Designing a minibinder for a Rha family transcriptional regulator

The target is a Rha family transcriptional regulator from Bacillota, or possibly one domain of it.

Target sequence: MKRRRQLTPFGLRVKKRLLDLGITQKEFCREHQIPESRFSEMLSGKKTGLRYQRRVAQLLGISDGWQDESRL

Starting binder: SNMKIGKAIADPYEKDGAVRYAALEITVESRKYPGKIFYVNVDLYRKPSGTVIGRIDIEDEKHNVRYHDVAAPTEAALIAKVRAKVEKEVNQ

All structures here are computed, and the effects on binding are estimated from them without any experimental test.

Problem 1. How does the starting binder fare with I5A and Y39W?

Solution. Predicted affinity decreases, so the starting design remains the incumbent, the best so far. Binder I5 originally rests against target L72, and binder Y39 against target R51. Alanine may be too short and tryptophan too bulky, but the variant has no reliable modelled placement to confirm either idea.

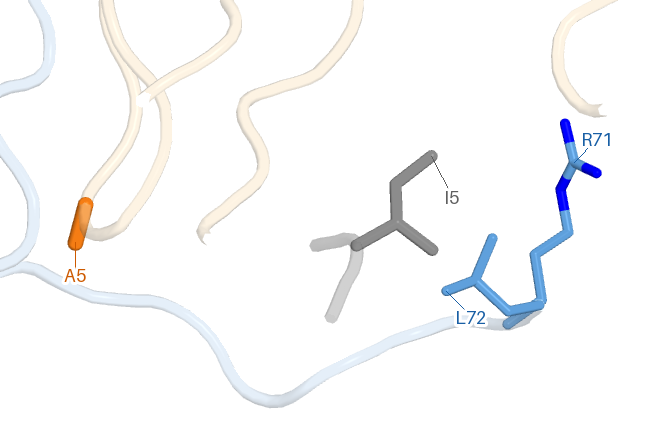
I5A is overlaid on the earlier pose near target R71 and L72, with the old side chain gray, the new one orange and target residues blue. Here and below, any dashes link polar atoms that lie close in one sampled model; the discussion ignores those that don't recur across predictions.

Problem 2. What do I9L and R20H do to the starting binder?

Solution. The variant comes out far behind in the prediction. Binder I9 has no steady partner, while R20, on the third strand, hydrogen-bonds to the backbone of target G45. Histidine may lack arginine's reach, though the new contacts are uncertain.

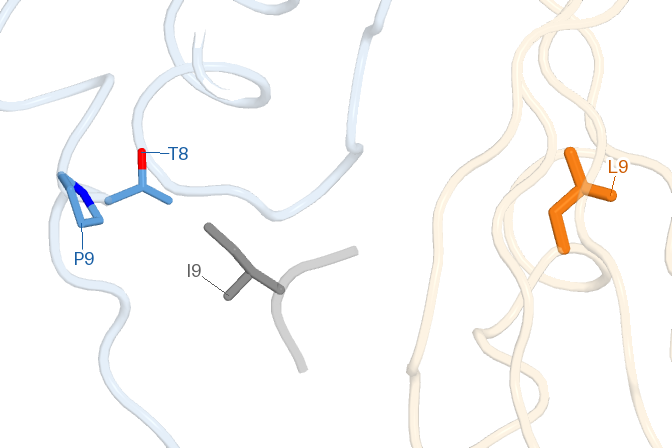
I9L is overlaid on the earlier pose near target T8 and P9.

Problem 3. What follows from the binder mutations E25G and E75Q?

Solution. A much weaker binder is expected, with no dependable pose. Binder E25 lies against target L50 and forms a salt bridge with target R54. Glycine has no side chain for either job and may loosen the strand. Binder E75, in the helix, makes no steady contact, but its mutation could also contribute.

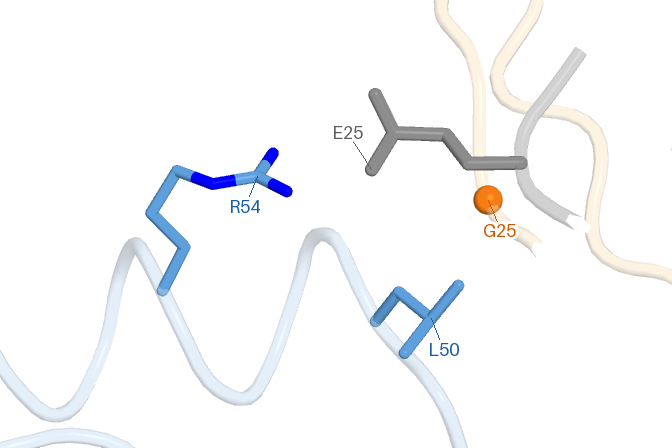
E25G is overlaid on the earlier pose beside target L50 and R54.

Problem 4. How does the binder respond to D11N and I58W?

Solution. Predicted affinity decreases sharply. Neither D11, in a binder loop, nor I58, on its fifth strand, steadily touches the target, and the variant cannot be placed reliably. The contacts do not explain this result.

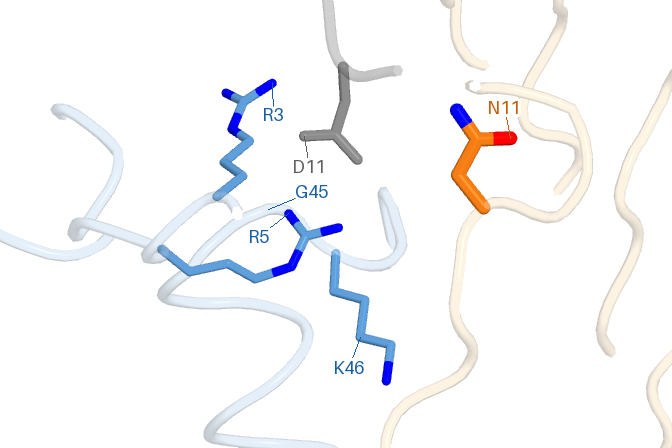
D11N is overlaid on the earlier pose near target R3, R5, G45 and K46.

Problem 5. What happens when the binder takes I5V and A23T?

Solution. The modelled interface deteriorates greatly. In the incumbent, I5 meets target L72, and A23 nestles against target T48, L50 and W66. One side chain shrinks and the other grows, but with the new pose uncertain, neither can be singled out.

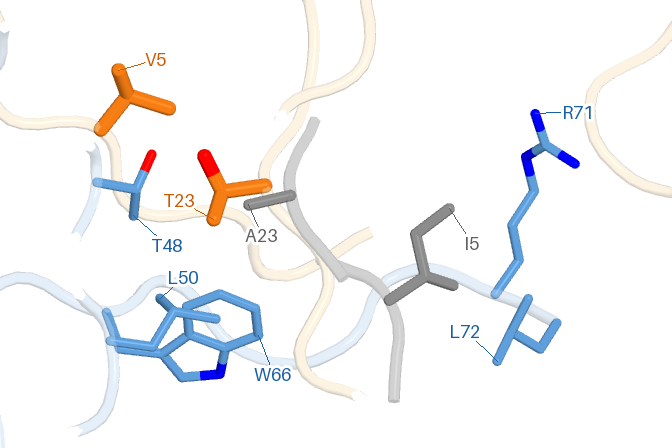
A23T and I5V are overlaid on the earlier pose with target T48, L50, W66 and L72.

Problem 6. How do A8Y and K15E affect the binder?

Solution. Predicted affinity increases, and this variant becomes the incumbent. Binder A8, on the first strand, has no steady contact, whereas tyrosine reaches target L50, W66 and D68. Binder I9 also gains contact with target Q67. The aromatic ring plausibly helps by covering nonpolar surface. Binder position 15 has no steady partner before or after, although its charge reversal may matter too.

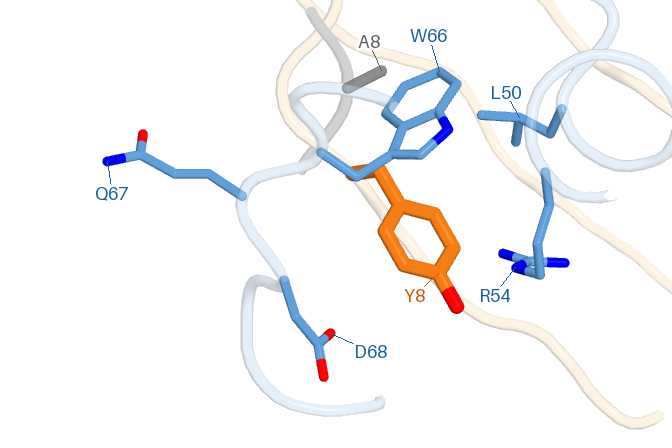
A8Y appears with target L50, W66 and D68, the old binder overlaid on the new pose.

Problem 7. What do R55G and E59A do to this incumbent?

Solution. The variant falls far behind in the prediction. Binder E59 forms a salt bridge with target R38 and both touches and hydrogen-bonds to target Y52. Alanine cannot supply those polar bonds. Removing binder R55 might ease repulsion from target K47, but glycine may destabilize the fifth strand. No trustworthy pose emerges to check this.

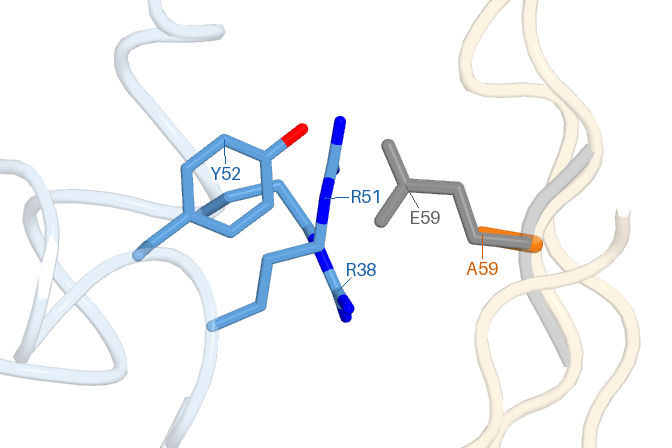
E59A is overlaid on the earlier pose near target R38, R51 and Y52.

Problem 8. How does the incumbent fare with A23T and N41E?

Solution. The modelled interface improves, and both mutations are carried forward. Binder T23 keeps alanine's contacts with target T48 and L50 and adds a hydrogen bond to T48. On the fourth strand, binder N41 hydrogen-bonds to target T48 and the L50 backbone. Glutamate instead bonds to the target backbone at T48, G49 and L50 and forms a salt bridge with target K47, as binder D43 now does too.

A carboxylate probably suits this stretch because it can accept bonds from several backbone NH groups beside a positive lysine. Neither mutation is isolated, however, and the different result for A23T alongside I5V warns against judging one mutation from a pair.

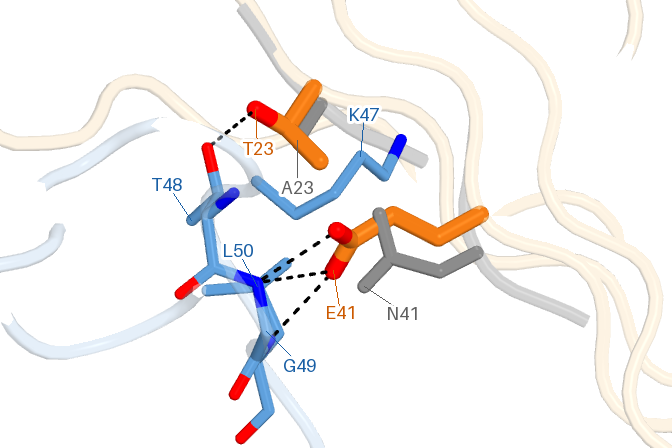
N41E and A23T appear with target K47, T48, G49 and L50.

Problem 9. What is the effect of T23H and Y39Q on the binder?

Solution. The variant is expected to be a much weaker binder. Histidine may crowd the spot where binder T23 meets target T48 and L50, while glutamine removes the ring that lies against target R51. Both are inferences, since the new placement is unresolved.

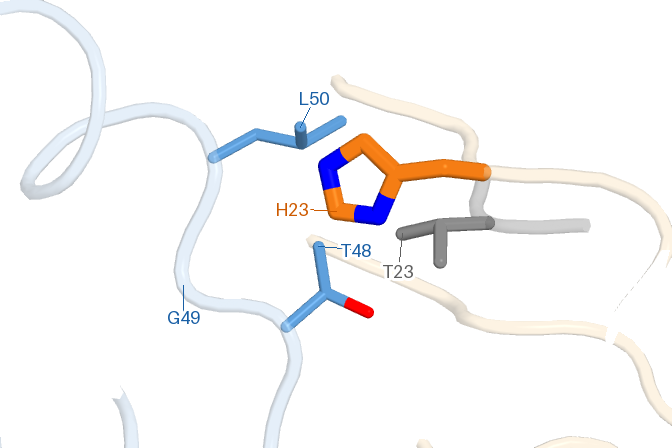
T23H is overlaid on the earlier pose beside target T48, G49 and L50.

Problem 10. Where do D11P and A84K leave the binder?

Solution. It comes out ahead in the prediction and becomes the incumbent. Binder D11 touches target P9, whereas proline only grazes target T48. Position 84, in the binder helix, has no steady contact either way. Elsewhere, binder K7 and I9 gain backbone-to-backbone hydrogen bonds with target L72 and S70, while binder R55 and H63 lose bonds to target K46 and Y52. Proline may stiffen the loop and so align the first strand with the target's tail, though K84 could contribute.

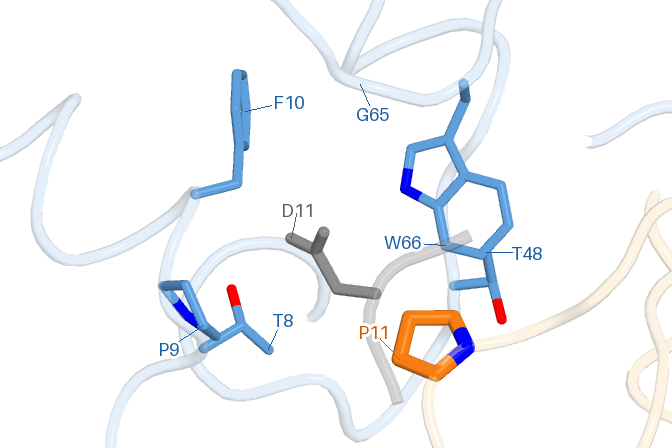
D11P appears with target P9, F10, T48 and W66.

Problem 11. What happens with Y8Q and D43W in this incumbent?

Solution. Predicted affinity decreases steeply, and no reliable pose remains. In the incumbent, Y8 lies against target L50, S70 and R71 and hydrogen-bonds to R71. Binder D43 pairs with the charge of target K47 and bonds to both the side chain and backbone of target T48. Glutamine lacks the broad ring and tryptophan the carboxylate, so either could be costly.

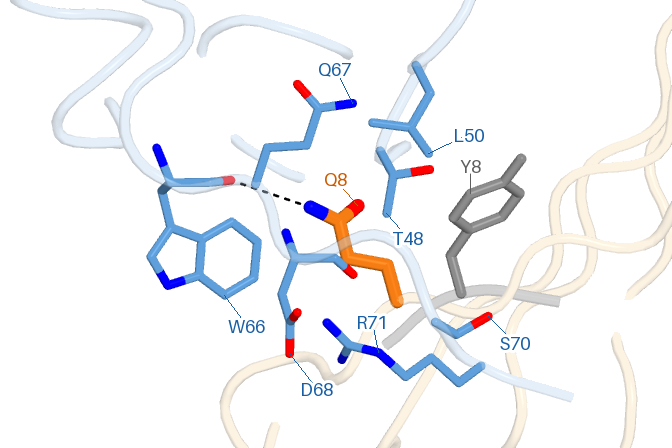
Y8Q appears with target L50, W66, S70 and R71.

Problem 12. How does the binder respond to V42A and D43L?

Solution. The modelled interface deteriorates severely. Leucine still touches target K47 and T48 but loses aspartate's salt bridge and hydrogen bonds, suggesting that filling the space is not enough. Binder position 42 loses only a glancing contact with target K47. The backbone bonds to target S70 and L72 also disappear.

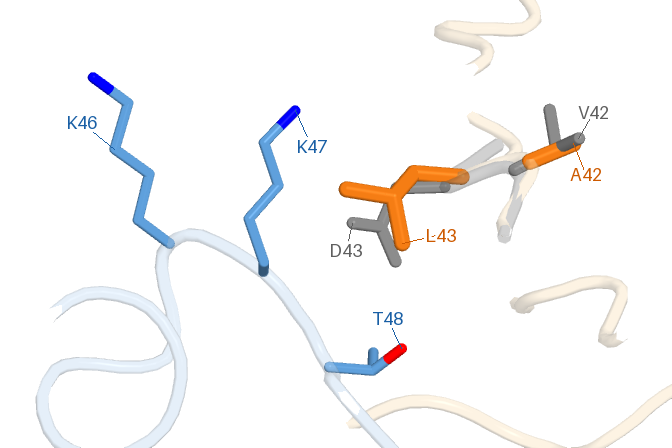
D43L and V42A appear with target K46, K47 and T48.

Problem 13. What about V42E and D43N at the same binder positions?

Solution. This variant finishes far behind in the prediction. Asparagine keeps a hydrogen bond to target T48 but loses the bond to its backbone and the salt bridge with target K47. Binder E42 finds no steady partner, and the backbone pairing with the target's tail is lost. Since asparagine is close to aspartate in size, charge may matter here, although V42E clouds the comparison.

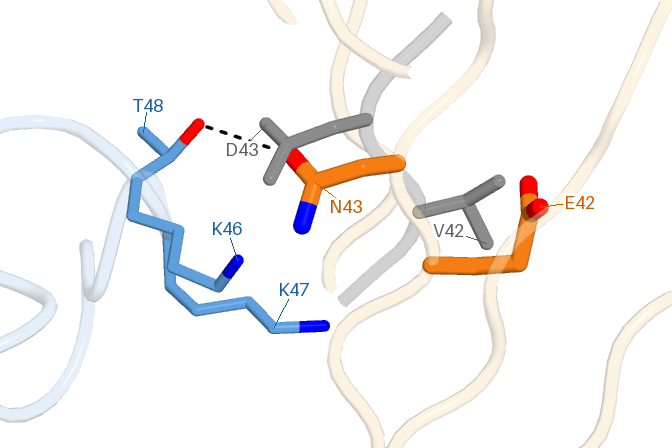
D43N and V42E appear with target K46, K47 and T48.

Problem 14. What do E15R and E41P do to the incumbent?

Solution. Much weaker binding is expected, with an uncertain pose. In the incumbent, E15 forms a salt bridge with target K46, which arginine would tend to repel. Proline at binder position 41 removes the carboxylate that holds target K47 through L50 and may also distort the strand.

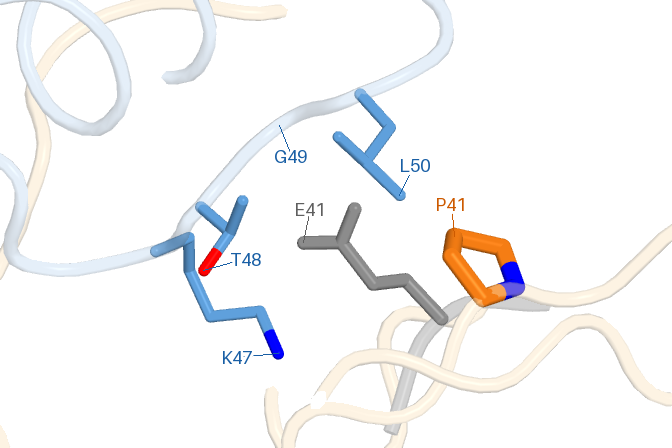
E41P is overlaid on the earlier pose beside target K47, T48, G49 and L50.

Problem 15. How does the binder fare with E15I and D43E?

Solution. There is a large decrease in predicted affinity. Isoleucine gives up the salt bridge with target K46. Binder E43 preserves the hydrogen bonds to target T48, but neither it nor binder E41 now pairs with target K47. The longer acid may upset the geometry, though its effect cannot be separated from that of E15I.

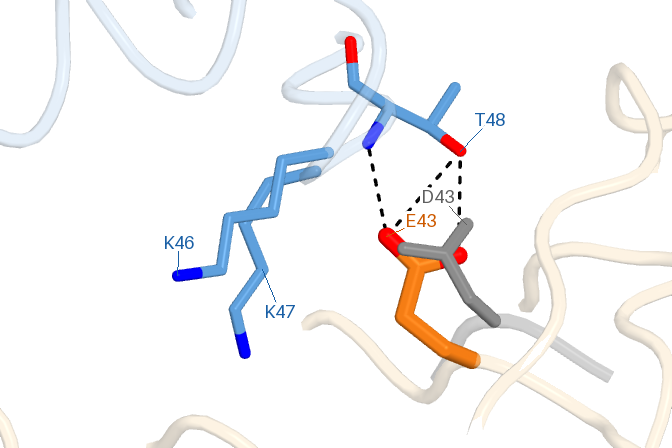
D43E appears with target K46, K47 and T48.

Problem 16. What follows from K7Y and R55D in the binder?

Solution. The variant comes out behind in the prediction. Binder K7 touches target L72 and bonds to its backbone, while tyrosine makes no steady contact. Binder D55 removes a repulsion from target K46 but loses a backbone hydrogen bond to target K47. The binder's I9 bond to target S70 and its E41 salt bridge with target K47 also go. A new salt bridge from binder R66 to the target's own E41 apparently does not compensate.

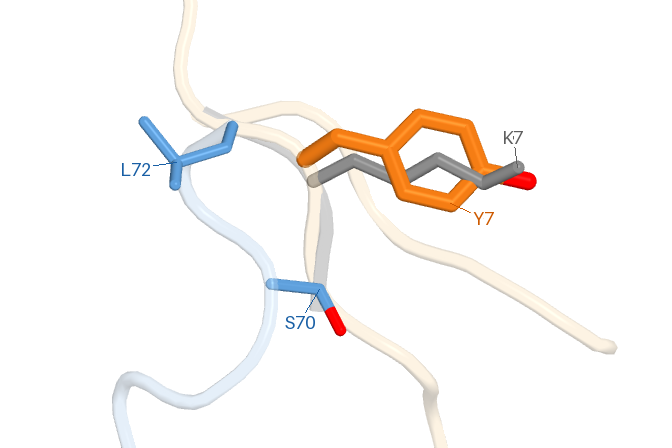
K7Y appears with target S70 and L72.

Problem 17. How do Y8Q and E41F affect the incumbent?

Solution. The modelled interface deteriorates greatly, and the incumbent stays. Glutamine removes the ring lying against target L50, S70 and R71, and phenylalanine cannot reproduce glutamate's polar bonds to target K47 through L50. Either loss could account for the result, but the variant's contacts are unresolved.

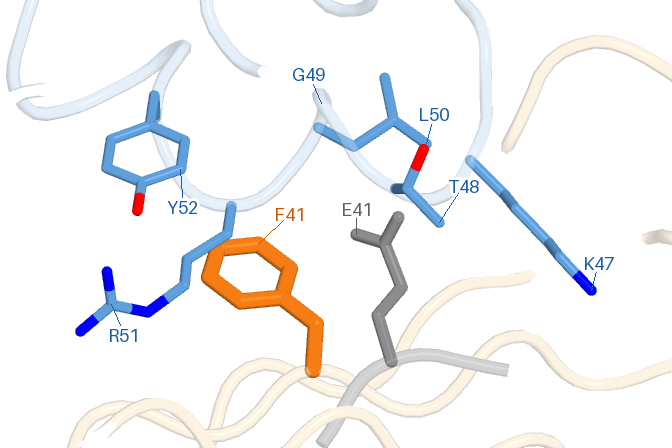
E41F is overlaid on the earlier pose near target K47 through Y52.

The best design overall carries A8Y, D11P, K15E, A23T, N41E and A84K. It comes out far ahead of the start in the prediction, with a confidently modelled interface.

Final binder: SNMKIGKYIAPPYEEDGAVRYATLEITVESRKYPGKIFYVEVDLYRKPSGTVIGRIDIEDEKHNVRYHDVAAPTEAALIAKVRKKVEKEVNQ

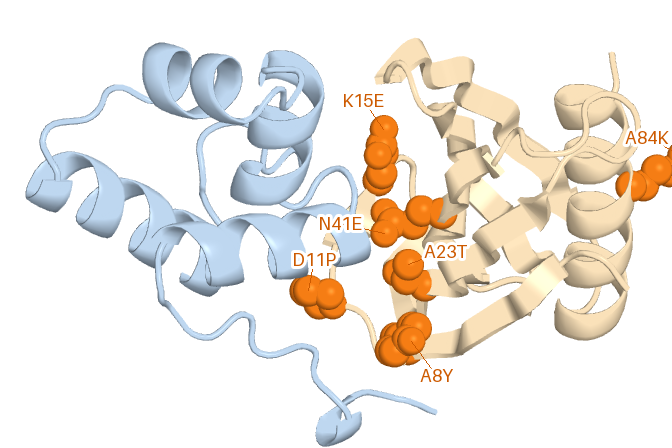
The whole final complex shows the target in pale blue, the binder in pale orange and side chains that differ from the start as orange spheres.

The predictions favor a binder that meets target G45 through L50 with well-placed acids and hydrogen-bonding groups. Binder E41 and D43 engage target K47 and the adjoining backbone, binder E15 pairs with target K46, and binder R20 and the compact T23 bond to target T48. On the first strand, they favor an aromatic Y8 against target L50, with backbone pairing from binder positions 7 and 9 to the target's tail, possibly helped by P11. Around this core, binder E25, D57 and E59 offer acids to the target's arginines at 38, 51 and 54, and binder Y39 lays its ring against target R51.

Because mutations come in pairs, the warnings about single positions are tentative. The predictions disfavor variants that replace the binder's D43, even with asparagine or glutamate, put proline or phenylalanine at 41, remove the ring at 8, enlarge 23 to histidine, or introduce glycine into the contacting strands.